# Substitutions in a minibinder against NusB

The target is the transcription antitermination protein NusB from Corynebacterium.

Target sequence: MPDHKRHGARYRARRRAVDILFEAETRDIDPVAIVEDRVELARNPNNAVAPVAQYTRDIISGAAERLDDLDDQIERFLDRDWELYRLPAVDRQILRVATWEILFNDEVDAAIAIANALEMATEYSGNQAPPYIHAMLDGIVQANSPDAPGDAVEESDQS

Starting binder: MVLSIEDIKKFFRIFVDFFEKAIKGGEKFSPAEIDELLEYVKKFSDDPEDVAILQRFLSGGEPFEAAHYIAILFERSDVGFLLYLIRELAERQ

A model of the two together, with the target as the first chain:
């Protein structure tokens, strides 16, 4: 049964991108190869594989191309004693999708990217995920806005 | 290896119990409980890597990652909906 909250097509496409990135990291395979496999499998309805939305493909291509840039931005806003790979794996992928939208998709407002990331965190993660994902994405938006006060890393901000 | 609906029901009942314990109390499944769950995974997947990945998440107390990976195994299906169902079943206890 579909969720009565009625997630739009772009939210579902973001969710599918998180799933693909999670699988890619967990199995140590190229996320673009996962997309290609799922597109081929979806051609046969007996496989019970949902078609891959174009926006999912756009996110995966973009994130794969820019992964180092995305991870660098996310790491700027981790607590000093934390490393990216100590985050829960699902949370890491939510951050990557949202950061790609904030930095590299000018068709999506940063507020929309953040709202969708928080909804996915509520759906996929523990109670602690939405607050810290929100703070990190706010930091990324602030540091990369046209009127940013500078490009210094705000590592010393108190939580 | 063809899975019965009863095997699927048993698997999800066991996993829901695991998920509830992990969420509510921080409890971990015993090695015996993990082994039982993984024997059902072997009925769902011919790939020994799937068993190894789930064993890692279950032993490490990572219930959301385990649930997410189980959704991948059952399907390539809408992962968000499956995770919703697993959470709903856990909360009905």
């Amino acid at each position: 049964m579909p969720d009565h909250k009625r997630h739009g097509a772009r939210y579902r496409a973001r969710r599918r991108a998180v799933d693909i990135l999670f699988e890619a990291e967990t199995r140590d395979i190229d996320p673009v190869a996962i997309v290609e496999d799922r597109v081929e499998l979806a051609r046969n309805p007996n496989n019970a594989v949902a078609p891959v939305a174009q926006y999912t493909r756009d996110i995966i291509s973009g994130a794969a191309e820019r992964l180092d840039d995305l991870d660098d931005q996310i790491e700027r806003f981790l607590d000093r004693d934390w490393e990216l790979y100590r985050l829960p794996a699902v949370d890491r992928q939510i951050l990557r999708v949202a950061t790609w939208e904030i930095l590299f998709n000018d068709e999506v407002d940063a507020a929309i990217a953040i709202a969708n990331a928080l909804e996915m965190a509520t759906e996929y993660s523990g109670n602690q995920a939405p607050p810290y994902i929100h703070a990190m994405l706010d930091g990324i938006v602030q540091a990369n806005s046209p009127d940013a006060p500078g490009d210094a890393v705000e590592e010393s901000d108190q939580s | 290896m063809v899975l019965s609906i009863e095997d699927i029901k048993k698997f999800f009942r066991i996993f829901v119990d695991f998920f509830e314990k992990a969420i509510k109390g921080g409890e971990k499944f015993s090695p015996a409980e993990i082994d039982e769950l993984l024997e059902y995974v072997k009925k769902f997947s011919d790939d020994p890597e799937d068993v190894a990945i789930l064993q890692r998440f279950l032993s490490g107390g990572e219930p959301f990652e385990a649930a997410h990976y189980i959704a991948i195994l059952f399907e390539r299906s809408d992962v968000g909906f499956l995770l919703y169902l697993i959470r709903e079943l856990a909360e009905r206890q």

All structures and binding outcomes here are predictions from modeled complexes, not measurements.

## F81N+R87M

Problem: What does F81N+R87M, in binder helix 5, do to the starting design?

Solution: Predicted affinity holds about level, so the start remains the working design. Neither original residue has a steady target contact. In a shifted pose, Asn81 packs against target Asn47 and Ala48 and hydrogen-bonds to the Asn47 backbone, without evident benefit. Met87 makes no lasting contact.

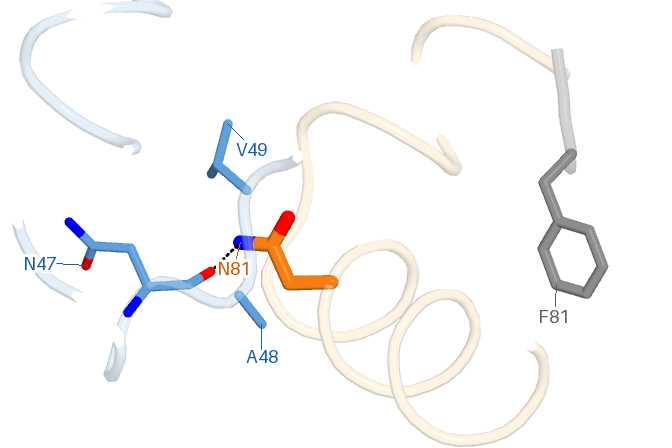
F81N near target Asn47, Ala48 and Val49, with the old binder laid onto the new pose (old side chain gray, new orange, target residues blue). In every panel, a dashed line is a polar contact in that particular model; the description keeps to bonds found in a majority of the models.

## F64R+D78G

Problem: How does F64R+D78G, in helix 4 and the loop after it, fare?

Solution: Predicted affinity rises, and this candidate becomes the working design. Phe64 packs on target Tyr124, Ser125 and Gly126, whereas Arg64 only grazes Pro88, Tyr124 and Ser125. Gly78 gives up a salt bridge to target Arg15 and brushes Asn47 and Ala48. The pose shifts, but these thinner contacts do not explain the gain.

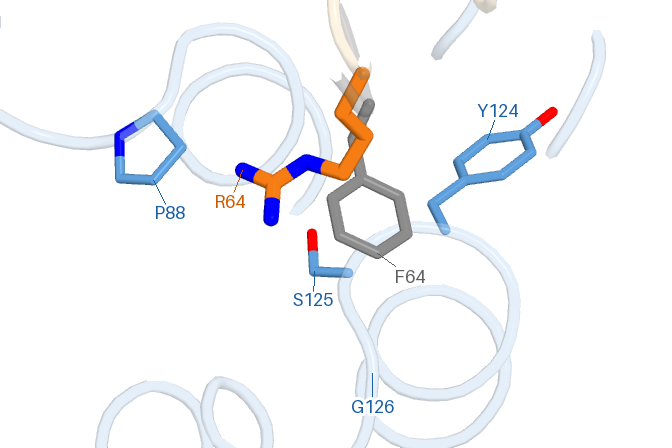
F64R beside target Pro88, Tyr124, Ser125 and Gly126.

## E75K+E88Q

Problem: What follows from E75K+E88Q, in helices 4 and 5?

Solution: Predicted affinity falls. Glu75 forms a salt bridge with target Arg16 but sits near the like-charged Asp19. Lys75 pairs with Asp19, only to approach target Arg15, so one repulsion seems to replace another. Position 88 has no steady contact either way. Binder Tyr69, Ile72 and Arg76 also lose packing on target Arg27, Glu23 and Arg38, respectively.

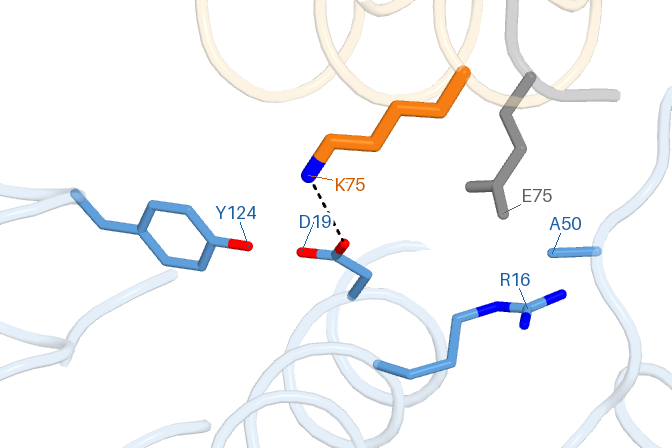
E75K with target Arg16, Asp19, Ala50 and Tyr124.

## E75V+V79L

Problem: What happens with the aliphatic pair E75V+V79L?

Solution: Predicted affinity falls sharply, and no reliable binding pose emerges. Valine cannot keep the salt bridge from Glu75 to target Arg16, while leucine enlarges a helix 5 residue with no steady target contact. Either could contribute.

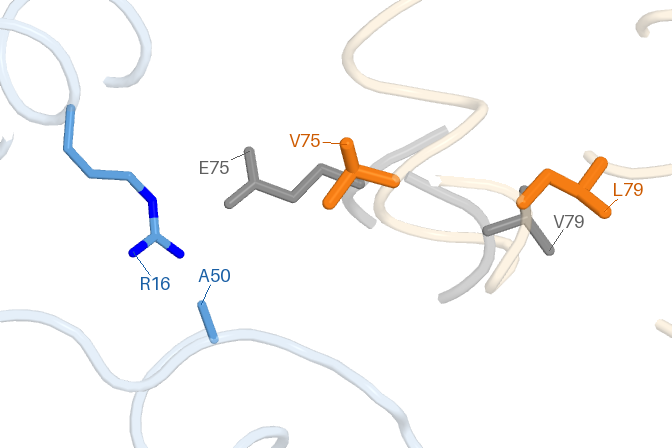
E75V+V79L laid onto the earlier design's pose, near target Arg16 and Ala50.

## E49D+R56F+E65N+R76F

Problem: How does E49D+R56F+E65N+R76F, across helices 3 and 4, compare with the working design?

Solution: There is a steep fall in predicted affinity, with the binder's placement left uncertain. In the working design, Glu49 and Arg56 skim target Arg27 and Thr26, Glu65 packs on target Phe22, and Arg76 pairs with target Glu23. Phe76 would put a nonpolar ring among charged side chains, a plausible but unisolated cost.

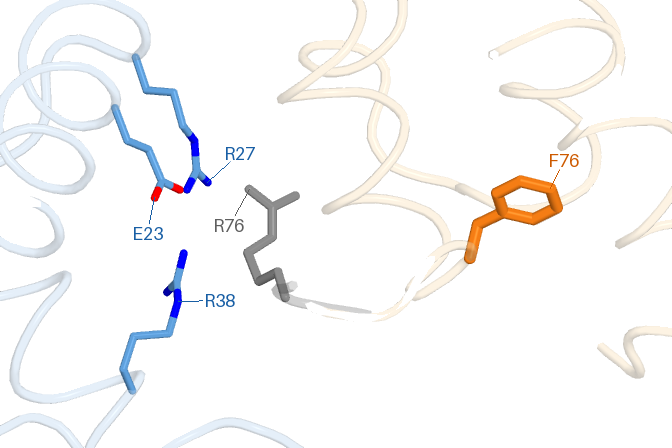
R76F laid onto the earlier design's pose, among target Glu23, Arg27 and Arg38.

## F57S+E65D

Problem: What comes of shortening side chains in helices 3 and 4 with F57S+E65D?

Solution: The candidate's predicted affinity falls. Phe57 packs on target Phe22 and Thr26, contacts that the small, polar Ser57 loses. Asp65 keeps the packing of Glu65 on Phe22, adds target Pro88 and Ala89, and hydrogen-bonds to the backbone of Ala89 and Val90. The missing ring is therefore the likelier cause.

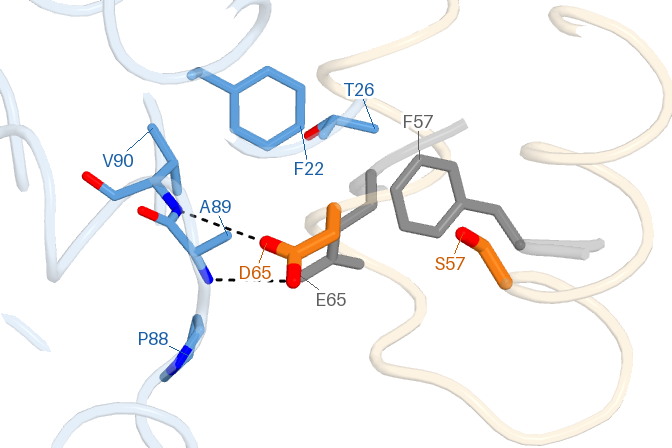
F57S+E65D with target Phe22, Thr26, Pro88, Ala89 and Val90.

## D47Q+R76Q

Problem: What is the effect of D47Q+R76Q, in a loop and helix 4?

Solution: Predicted affinity falls here. Gln47 loses the salt bridge from Asp47 to target Arg27. Gln76 trades a salt bridge with target Glu23 for a hydrogen bond, escaping the like charges of target Arg27 and Arg38 but losing its packing on Arg38. As the pose shifts, binder Asp50 and Tyr69 engage Arg27 and binder Ile23 meets target Tyr124, apparently without compensating.

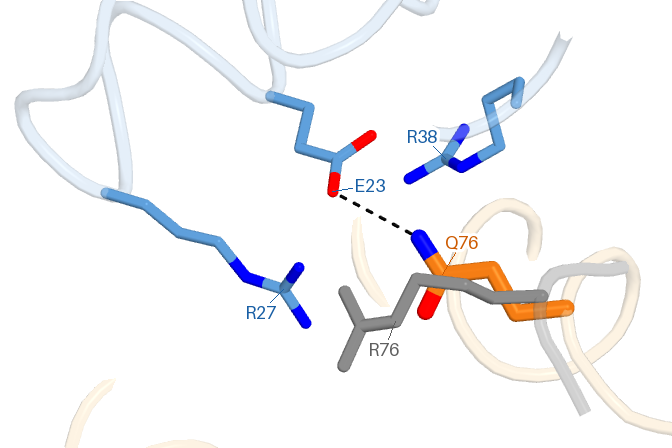
R76Q beside target Glu23, Arg27 and Arg38.

## E49W+R64Y+E75V+R76H

Problem: How does the binder respond to E49W+R64Y+E75V+R76H?

Solution: Its predicted affinity falls, and it adopts a different pose. Trp49 packs broadly, including on target Arg16, Arg38 and Leu41, while Tyr64 has no steady contact. Positions 75 and 76 abandon their salt bridges: Val75 lies on target Phe22 and Val90, and His76 hydrogen-bonds to target Asp19. Plentiful new contacts need not make a better arrangement.

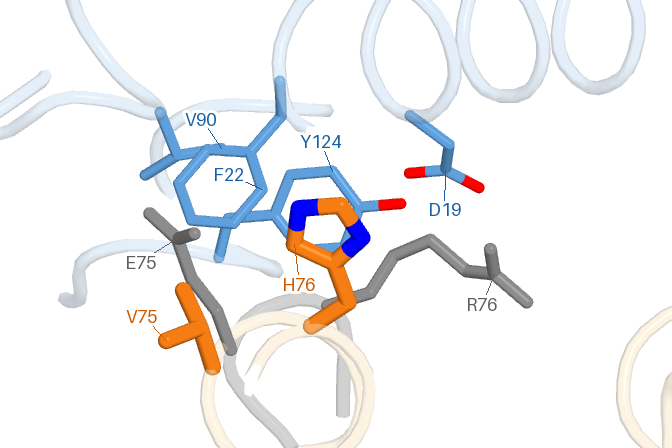
R76H and E75V near target Asp19, Phe22, Val90 and Tyr124, with the old binder laid onto the new pose.

## D47E+R76N

Problem: What does D47E+R76N, in a loop and helix 4, bring?

Solution: Predicted affinity rises, making this the working design. Glu47 loses the salt bridge to target Arg27. Asn76 hydrogen-bonds to target Glu23 and still packs on Arg38, without arginine's repulsive charge. The pose shifts, and binder Phe81 settles on target Ala48, Val49 and Ala50. Since Gln76 is also neutral, charge removal alone seems insufficient; the shorter side chain or the new packing may matter.

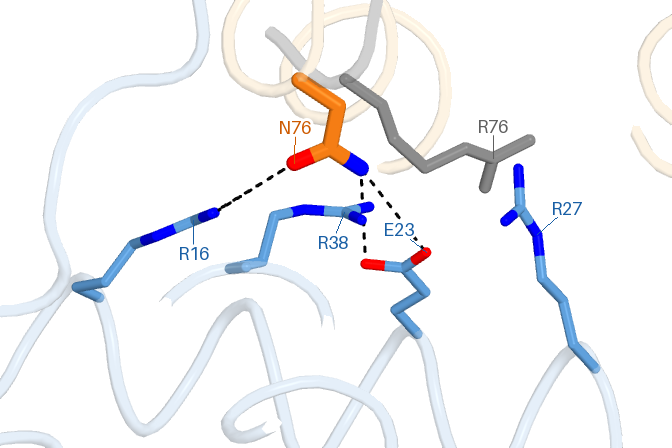
R76N with target Arg16, Glu23, Arg27 and Arg38.

## I72H+F81K

Problem: What results from I72H+F81K, in helices 4 and 5?

Solution: Predicted affinity falls a long way, and the complex cannot be modeled with confidence. Ile72 packs on target Asp19, Phe22 and Glu23, and Phe81 on the target's Ala48 to Ala50 loop. Polar replacements may disturb either patch of packing.

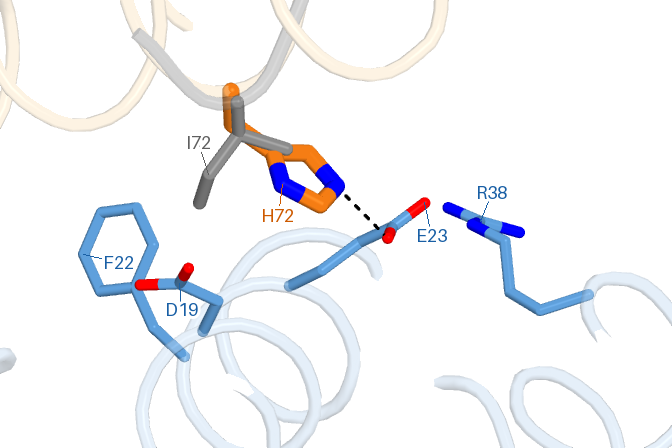
I72H near target Asp19, Phe22, Glu23 and Arg38.

## E65Q+L73I

Problem: How does E65Q+L73I, within helix 4, turn out?

Solution: A large fall in predicted affinity follows, with no dependable pose. Glu65 packs on target Phe22 and hydrogen-bonds to the Ala89 backbone, a job a neutral amide may do less well. Leu73 has no steady target contact, but the beta-branched isoleucine could unsettle the helix.

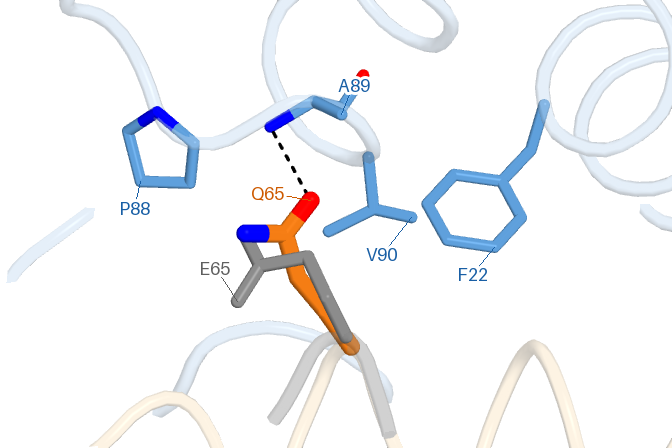
E65Q beside target Phe22, Pro88, Ala89 and Val90.

## D50A+E65K+E75A+F81S

Problem: What does D50A+E65K+E75A+F81S, spanning helices 3 to 5, do?

Solution: Predicted affinity falls steeply, and the docking is unresolved. Binder Asp50 has no steady contact and Glu75 now only brushes target Arg16, so suspicion rests more on the others. Lys65 reverses the charge beside the target's Ala89 backbone, and Ser81 removes the ring from the target's Ala48 loop.

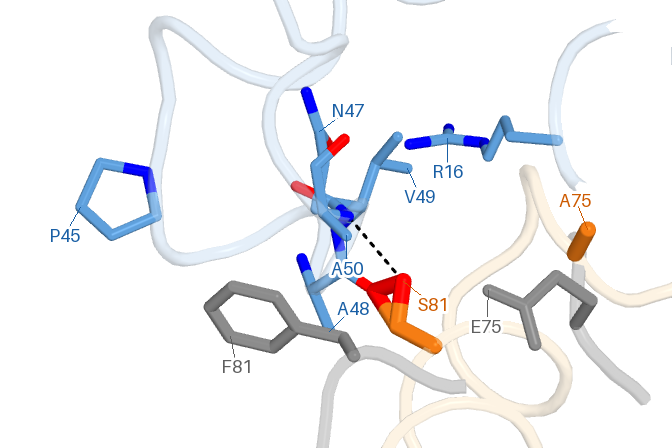
F81S and E75A with target Arg16, Pro45, Asn47, Ala48, Val49 and Ala50.

## F57M+F81K

Problem: What happens when F57M+F81K replaces rings in helices 3 and 5?

Solution: Again predicted affinity falls sharply, without a trustworthy pose. Flexible methionine may cover target Phe22 and Thr26 less well than Phe57, and charged lysine seems ill suited to target Ala48, Val49 and Ala50. Both candidates containing F81K fare badly, though neither tests it alone.

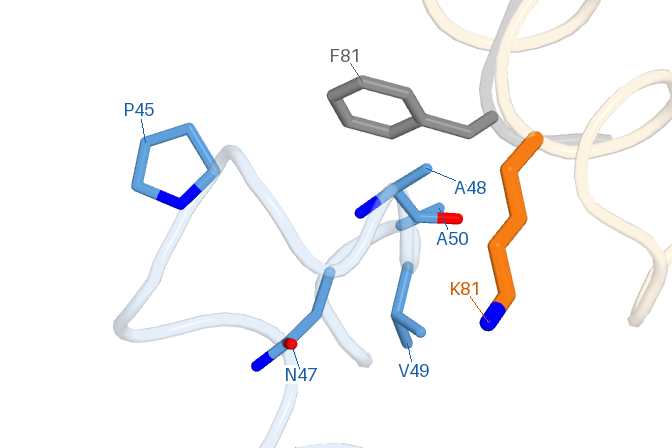
F81K laid onto the earlier design's pose, near target Pro45, Asn47, Ala48, Val49 and Ala50.

## F57Y+E65Q+L73I+F81Y

Problem: How does F57Y+E65Q+L73I+F81Y compare with the working design?

Solution: Predicted affinity falls far. Tyr57 hydrogen-bonds to target Thr26 but no longer packs on Phe22. Gln65 loses the hydrogen bond to the target's Ala89 backbone and only skims Phe22, while Ile73 has no steady contact. Tyr81 retains its loop packing, and binder Glu49 gains packing on target Arg27. The weakened hold on Phe22 is a likely cause.

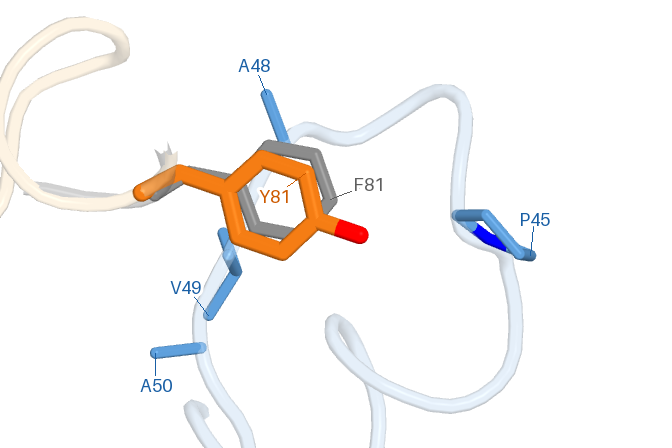
F81Y with target Pro45, Ala48, Val49 and Ala50.

## F81Y

Problem: What does F81Y, in helix 5, do alone?

Solution: Predicted affinity rises, and the working design takes on Tyr81. Like phenylalanine, it packs on target Ala48, Val49 and Ala50. Binder Glu75 gains packing on target Arg16, and binder Arg87 is no longer close to the like-charged target Arg15. These changes may help, since the added hydroxyl shows no hydrogen bond to the target. The previous candidate's loss thus points to its other substitutions.

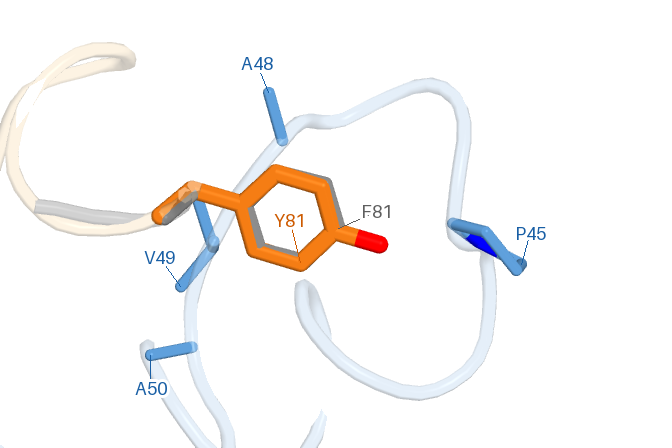
F81Y against target Pro45, Ala48, Val49 and Ala50.

## G25P+E65D+A71H+Y84E

Problem: What comes of G25P+E65D+A71H+Y84E, in a loop and helices 4 and 5?

Solution: With a rise in predicted affinity, this candidate becomes the working design. Asp65 keeps the Phe22 packing and Ala89 backbone bond of Glu65, adding packing on target Pro88 and Ala89 and a bond to the Val90 backbone. His71 hydrogen-bonds to target Asp19, where alanine had no steady contact. Pro25 grazes target Gln128, and Glu84 gives up tyrosine's packing on target Ala50 and Pro51. Elsewhere, binder Ile23 and Glu62 gain contacts, while Glu75 and Asn76 let go of target Arg16. The new hydrogen bonds plausibly help, but no substitution can claim sole credit.

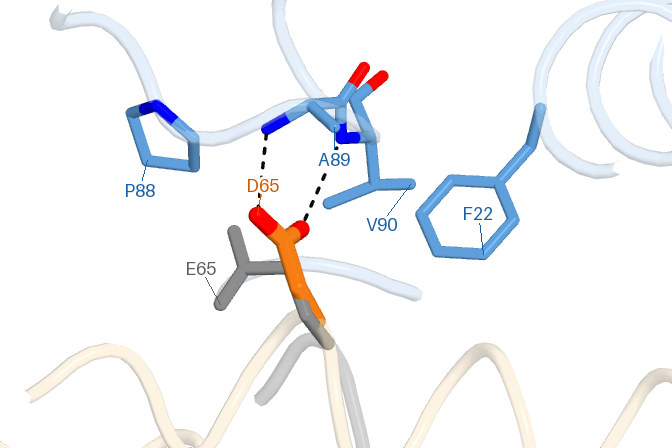
E65D with target Phe22, Pro88, Ala89 and Val90.

## I23F+E49Q+D65F+H71G

Problem: What is the effect of I23F+E49Q+D65F+H71G, in helices 1, 3 and 4?

Solution: Predicted affinity falls heavily, and no convincing pose is found. Phe65 cannot make aspartate's hydrogen bonds to the target backbone, and Gly71 removes the bond to target Asp19 while perhaps loosening the helix. Binder Phe23 adds bulk where isoleucine packs on target Ser125 and Gly126. Glu49 only brushes target Arg27, so its replacement seems less important.

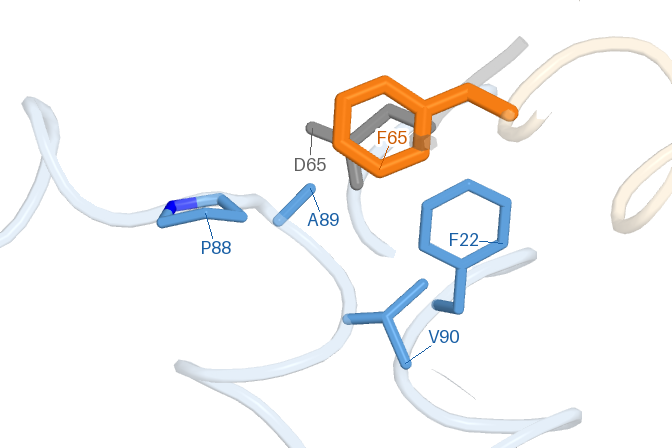
D65F near target Phe22, Pro88, Ala89 and Val90.

## The resulting design

The best design overall carries G25P+D47E+F64R+E65D+A71H+R76N+D78G+F81Y+Y84E. Its predicted affinity is far above the start's, and its interface is modeled with confidence.

Final binder: MVLSIEDIKKFFRIFVDFFEKAIKPGEKFSPAEIDELLEYVKKFSDEPEDVAILQRFLSGGEPRDAAHYIHILFENSGVGYLLELIRELAERQ

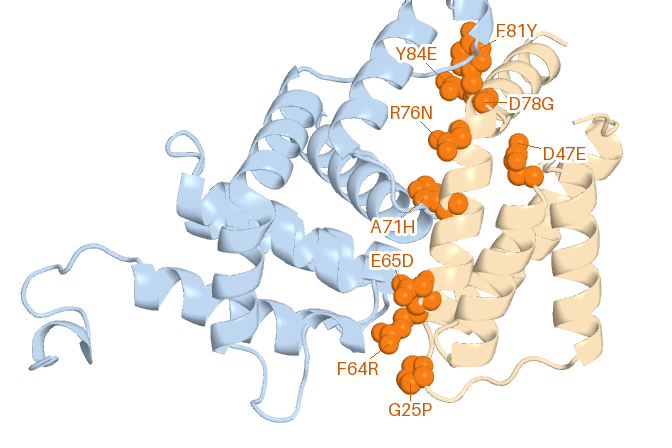
The whole final complex, with the target pale blue, the binder pale orange and side chains that differ from the start as orange spheres.

## What NusB wants from a binder

The predictions favor hydrophobic and aromatic cover over target Phe22 and Thr26, supplied by binder Ile53, Phe57, His68 and Tyr69, with Ile72 alongside on target Asp19 and Glu23. Binder Phe19, Ile23 and Arg64 extend the interface along the target's Tyr124 to Gly126 stretch.

Around this core, they favor an acidic residue at binder position 65, aspartate in the best design, to hydrogen-bond with the target's Ala89 and Val90 backbone. Histidines at binder positions 68 and 71 bond to target Asp19, and a short, neutral asparagine at 76 bridges target Glu23 and Arg38. Binder position 81 does best with an aromatic ring on the target's Ala48 loop, and tyrosine's advantage over phenylalanine is the only effect tested alone.

The predictions discourage replacing binder Phe57 or Ile72, removing the acid at 65, replacing Glu75 with a basic or nonpolar residue, and putting lysine or serine at 81. These warnings all come from combined substitutions, so each remains an inference.